Scientist: The target is an Asp23/Gls24 family envelope stress response protein from Mitsuokella, possibly just one domain of it: MDAIRDLVNRTVGLIGGVRDTKSHITMQKAKDGAAISVSLRLIIGQEKNVAALSETVSARVREQLAQTLGLTDVPIYVKIVGITDAAPIRKHRVV

The starting design is a 65-residue minibinder: MNKKKKKKKYVWQIELNLYKKKGGKKVKNKLYIEIEQDSDSEKKFERLRKRTQKQAEELQKKYAQ

Where do they meet?

Colleague: The binder's second strand pairs with the target's I76–I80 strand. Its helix lies against the target's E47–N49 loop and the helix running from V50 to R62, and it also reaches the target's V81–I83 loop. Every structure and binding outcome here is computed, not measured. Mutations are always in the binder, and each variant is compared with the template, the best design so far.

Scientist: Q55, in the binder's helix, hydrogen-bonds to the backbone of target K48 and V50 and rests against target N49. Does Q55→Y undermine what the template does well?

Colleague: Yes, severely, in the prediction. No reliable complex emerges. A rigid ring probably cannot replace the slim amide that reaches those backbone groups.

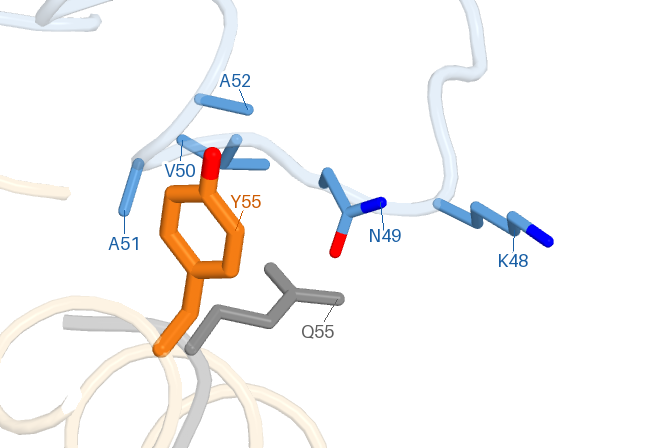
Q55→Y near target K48–A52, with the old side chain gray, the new one orange and target residues blue. Throughout, dashed lines are the polar contacts of just the one model drawn; some don't hold up in repeat predictions, and the text doesn't count them.

Scientist: Y32, in the pairing strand, lies against target Y77 and makes a backbone bond to target V78. Is Y32→F a gain-of-affinity mutation?

Colleague: No, predicted affinity is about unchanged, so Y32 stays. Phenylalanine keeps both contacts, suggesting the hydroxyl adds little.

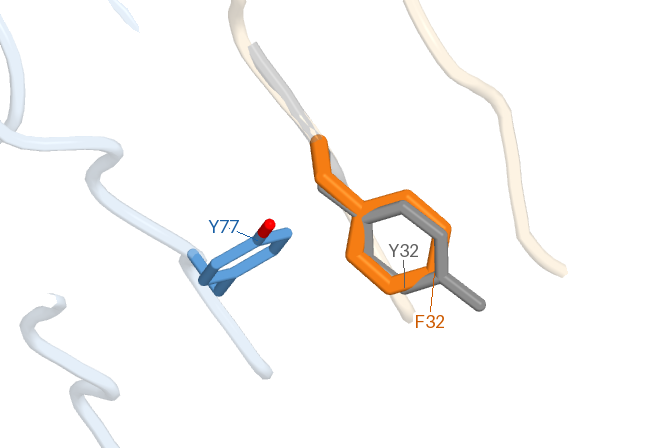
Y32→F beside target Y77.

Scientist: Further along that strand, Q37 hydrogen-bonds to the backbone of target I83. Is the binder worse after Q37→L?

Colleague: No, it is predicted to bind better, and L37 enters the template. Leucine gives up the hydrogen bond but nestles against target V81, G82 and I83. That nonpolar loop seems to prefer a nonpolar partner.

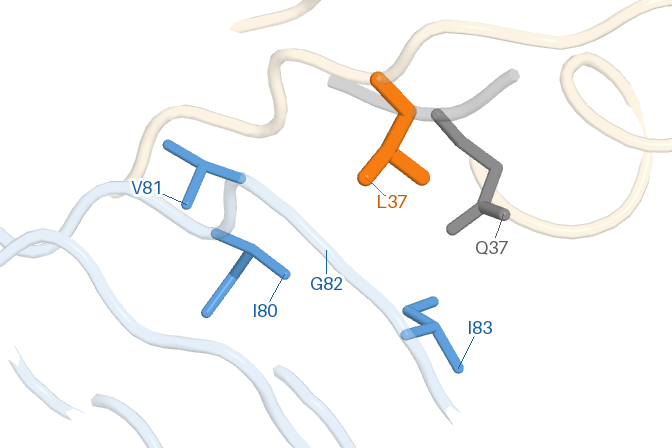
Q37→L beside target I80–I83.

Scientist: T52, in the helix, touches target V50. Does T52→V undermine the template?

Colleague: No, it keeps pace in the prediction, and the template stands. Valine, similar in shape, holds the same contact. Binder Q55 gains a bond to the backbone of target A51, while binder N29 loses touch with target R62.

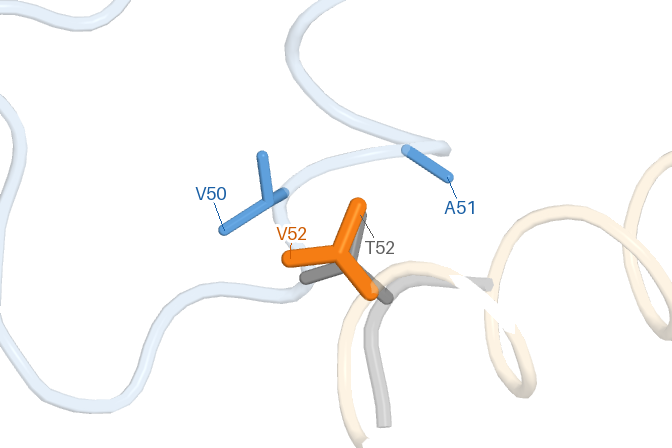
T52→V beside target V50 and A51.

Scientist: N29 touches target R62, A56 grazes target A51, and L59 and Y63 meet target E55, the tyrosine with a hydrogen bond. Do N29→K, A56→D, L59→M and Y63→F together gain affinity?

Colleague: No, predicted affinity falls sharply, with no dependable binding mode. Lysine near the target's arginine could be repelled, but no single mutation can be blamed.

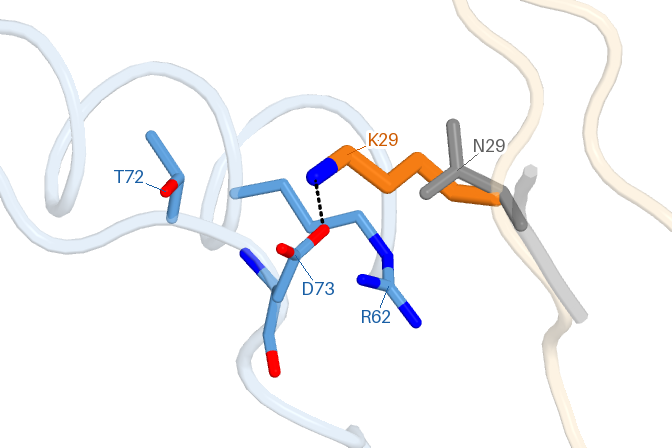
N29→K with target R62, T72 and D73.

Scientist: I35, in the pairing strand, sits against target I80. Is the binder worse after I35→V?

Colleague: Yes, it is predicted to bind worse. Valine still touches target I80, but with one carbon fewer it probably fills the space less well.

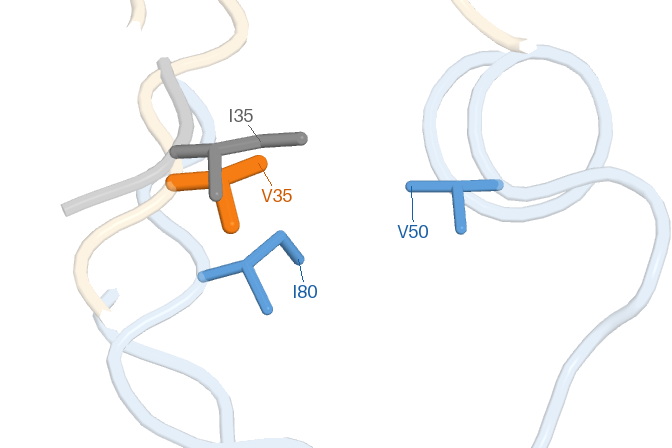
I35→V with target V50 and I80.

Scientist: L37 covers target V81, G82 and I83. Does L37→N undermine that?

Colleague: Yes, modelled binding weakens. Asparagine finds no lasting contact with the target. It is about leucine's size but polar, which again suggests this loop favors a hydrophobic side chain.

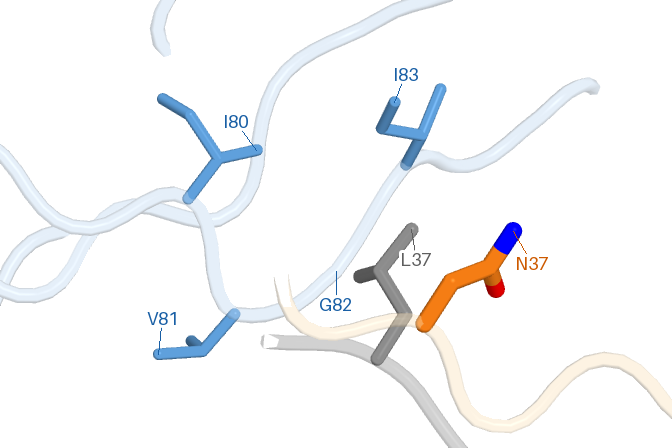
L37→N beside target I80–I83.

Scientist: Back to N29, which rests against target R62. Is N29→Y a gain-of-affinity mutation?

Colleague: Yes, predicted affinity improves greatly, and Y29 joins the template. The ring lies against target R62, perhaps offering the arginine a broader surface. Binder K20 also gains a salt bridge to target E55, while binder Y63 loses its hydrogen bond there, so some of the benefit may be indirect.

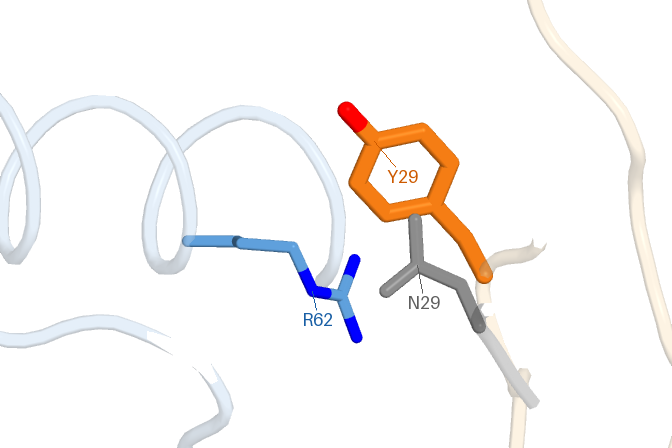
N29→Y beside target R62.

Scientist: Now Y29 meets target R62, R51 bonds to the backbone of target E47, T52 touches target V50, and Q60 has no regular partner. Is the binder worse with Y29→R, R51→L, T52→I and Q60→K?

Colleague: Yes, it is predicted to bind far worse. R29 only brushes target E55 and A59, L51 loses contact, I52 stays on target V50, and K60 remains unengaged. Binder K20's salt bridge and binder K30's backbone bond to target R62 disappear, though Y63 regains its bond. Charge repulsion at 29 and the lost anchor at 51 are both plausible causes.

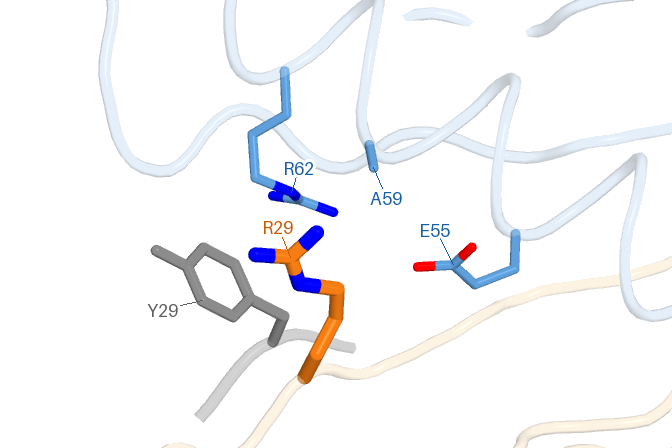
Y29→R with target E55, A59 and R62.

Scientist: E34 makes backbone bonds to target V78 and I80 and lies against target K79. Does E34→P undermine the template?

Colleague: Yes, the predicted loss is large. The I80 and K79 contacts survive, but the V78 bond goes, as do the contacts of binder K20, Y29 and K30. Proline has no backbone NH to donate, so it probably disrupts the strand pairing and shifts the neighbors.

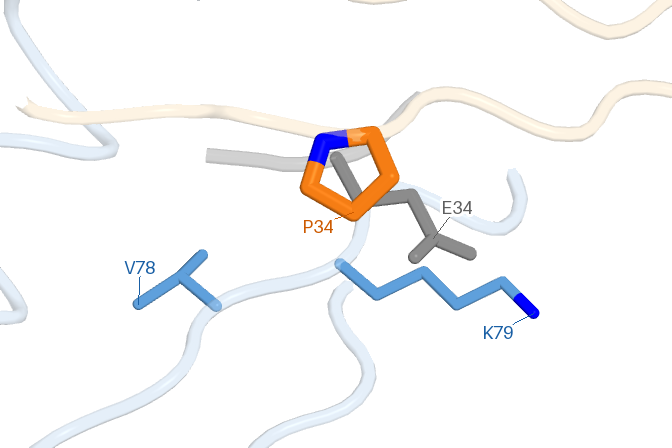
E34→P beside target V78 and K79.

Scientist: Take Y32→P, I35→V, R51→F and Q55→Y together. The old residues meet the target at Y77 and V78, at I80, at E47, and at K48 through V50, respectively. Does affinity rise?

Colleague: No, predicted affinity drops steeply, and no trustworthy pose remains. Q55→Y and I35→V each hurt alone, and proline could spoil the pairing, but their shares here are unknown.

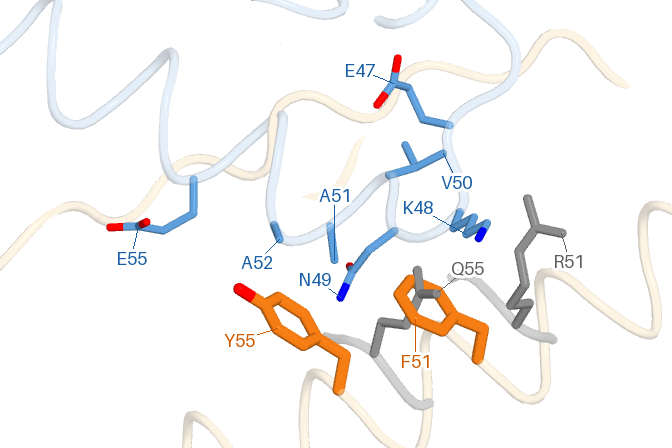
Q55→Y and R51→F near target E47–A52 and E55, with the variant laid onto the earlier design's pose.

Scientist: L59, in the helix, leans on target A51 and E55. Is the binder worse after L59→D?

Colleague: Yes, far worse in the prediction, with no convincing complex. Aspartate removes a nonpolar surface and would put negative charge beside the target's glutamate, both likely costs.

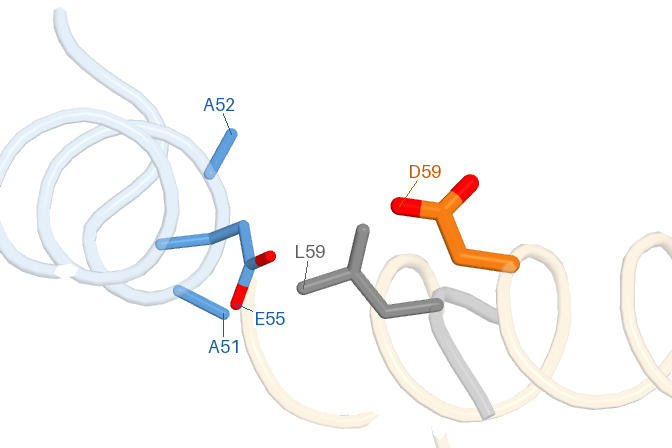
L59→D with target A51, A52 and E55.

Scientist: L31 touches target E55, Y32 target Y77 and V78, L37 the target's V81–I83 loop, and L59 target A51 and E55. Do L31→K, Y32→F, L37→G and L59→H undermine the template?

Colleague: Yes, modelled binding is much poorer, and the binder's placement becomes uncertain. Y32→F was harmless alone, so stripping out the leucines is the likelier cause, though I cannot say which matters most.

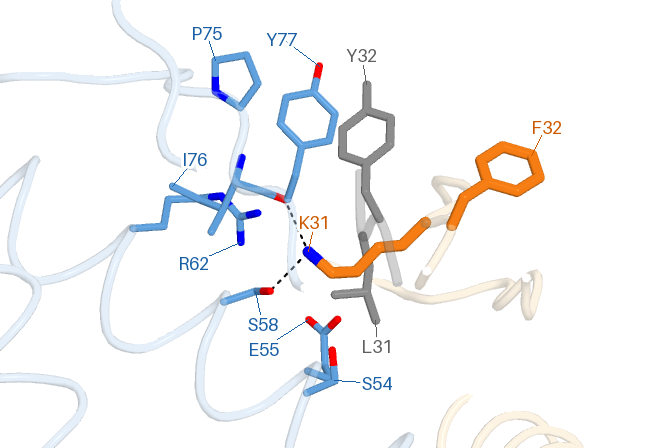
L31→K and Y32→F with target S54, E55, S58, R62 and P75–Y77.

Scientist: V11, in the first strand, has no regular target contact, while Y29, I35 and T52 touch target R62, I80 and V50, respectively. Do V11→T, Y29→E, I35→L and T52→V gain affinity?

Colleague: Yes, predicted affinity improves, and all four enter the template. E29 forms a salt bridge with target R62, despite sitting near the like-charged target E55. L35 and V52 keep the old partners, and T11 stays unengaged. Binder E36 now touches target K79, and binder Q55 adds a bond to the backbone of target A51. The salt bridge is an appealing explanation, but the credit belongs to the set.

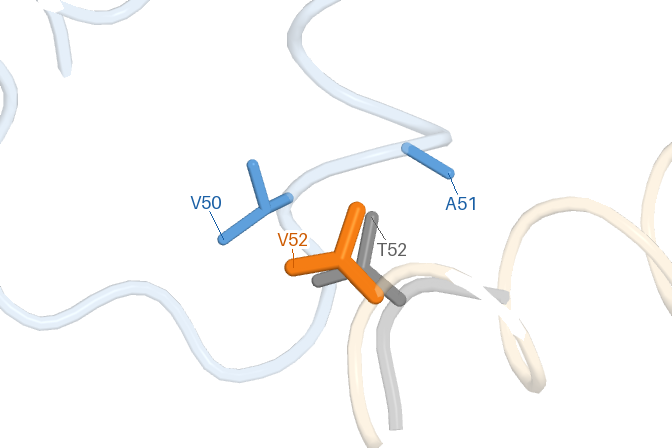
T52→V beside target V50 and A51.

Scientist: L18, in the first strand, only grazes target E55. Is the binder worse after L18→W?

Colleague: Yes, it is predicted to bind much worse. Tryptophan makes hardly more contact. Binder K20 loses its salt bridge to target E55, and binder Y63 bonds there instead. The large ring may disturb its neighbors.

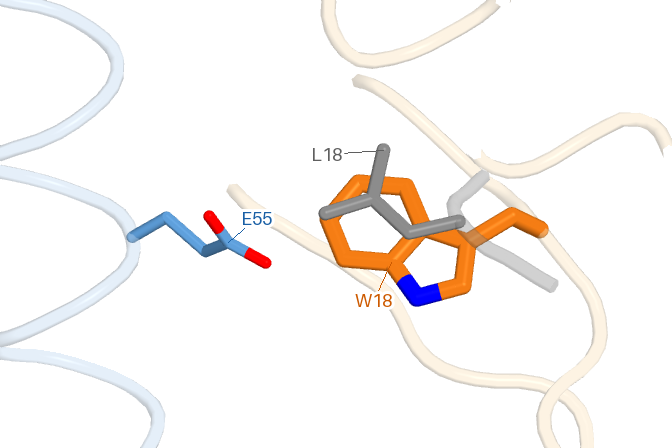
L18→W near target E55.

Scientist: Does L18→F, replacing that same lightly touching leucine, undermine the template?

Colleague: Yes, also by a wide predicted margin. Yet phenylalanine makes fuller contact with target E55, binder L31 gains target S54, and the salt bridge survives. The contacts don't explain this loss. Perhaps neither ring fits well within the binder's own fold.

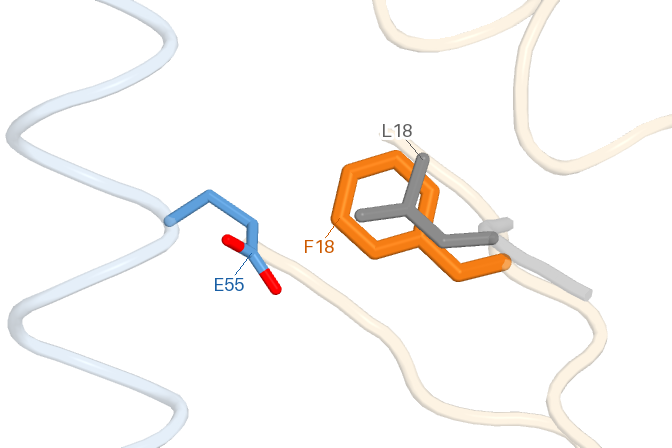
L18→F near target E55.

Scientist: K20 and E29 form salt bridges with target E55 and R62, E34 pairs with target V78 and I80, and R51 bonds to the backbone of target E47 and K48. Do K20→E, E29→D, E34→Y and R51→G gain affinity?

Colleague: No, computed affinity falls heavily, and no credible pose is found. E20 would face a like charge, and glycine removes the arginine's bonds and may loosen the helix, but these effects cannot be separated.

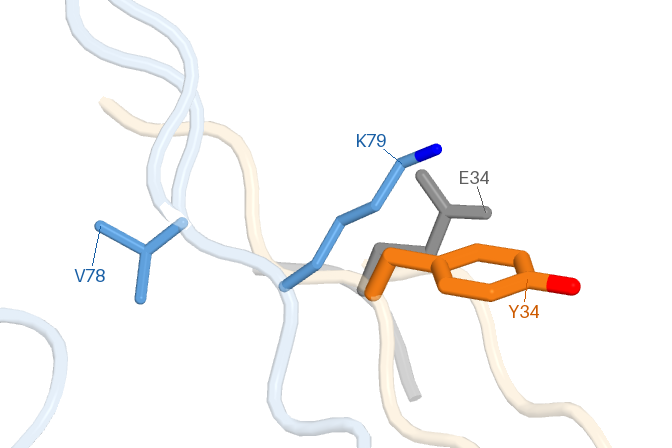
E34→Y beside target V78 and K79.

Scientist: L31 touches target E55, Y32 target Y77 and V78, V52 target V50, and L59 target A51 and E55. Is the binder worse with L31→H, Y32→F, V52→Y and L59→Y?

Colleague: Yes, far worse by prediction, despite new contacts. H31 hydrogen-bonds to target S54 and the backbone of target E55, Y59 bonds to that glutamate too, and Y52 reaches target I83. But F32 now only skims the target strand, and binder K30 and R51 lose their hydrogen bonds. The added bulk may pry the established interface apart.

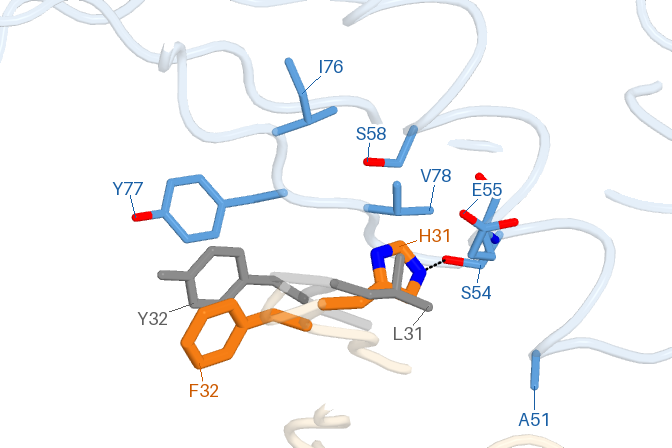
L31→H and Y32→F with target A51, S54, E55, S58 and I76–V78.

Scientist: L35 rests against target I80. Does L35→M undermine the template?

Colleague: No, it keeps pace in the prediction, and L35 stays. Methionine keeps the contact, probably because it supplies similar nonpolar bulk.

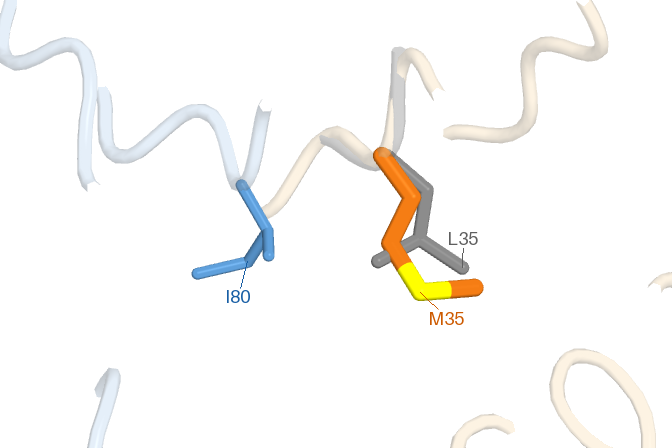
L35→M beside target I80.

Scientist: Which design comes out best overall?

Colleague: The one carrying V11→T, N29→E, I35→L, Q37→L and T52→V. It has a confidently modelled interface and is predicted to bind far better than the start: MNKKKKKKKYTWQIELNLYKKKGGKKVKEKLYIELELDSDSEKKFERLRKRVQKQAEELQKKYAQ

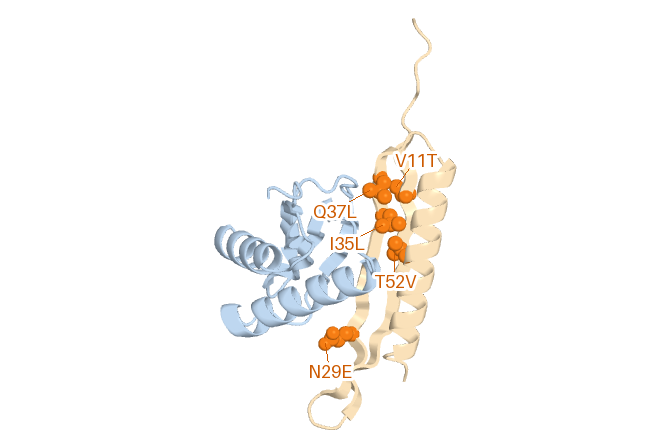
The final complex, with the target pale blue, the binder pale orange and side chains that differ from the start as orange spheres.

Scientist: So what does this target want from a binder?

Colleague: The predictions favor a strand whose backbone pairs with target V78 and I80 through binder positions 32, 34 and 36. Its side chains should offer a ring at 32 for target Y77, a hydrophobe larger than valine at 35 for target I80, and leucine at 37 for the target's V81–I83 loop. Binder L31 and I33, never changed alone, cover the target helix.

On the binder's helix, they favor Q55 for bonding to the target backbone and L59 against target A51 and E55. Threonine or valine serves at 52, and binder R51 is probably worth keeping, though it changed only in combinations. Target R62 is well matched by tyrosine at 29, or by glutamate in the final combination, and target E55 by binder K20.

They disfavor proline in the pairing strand, large rings at binder 18 or 55, aspartate at 59 and a small polar residue at 37. Positive charge at 29 is suspect too, but appeared only alongside other mutations. Extra contacts alone are no guarantee of better predicted binding.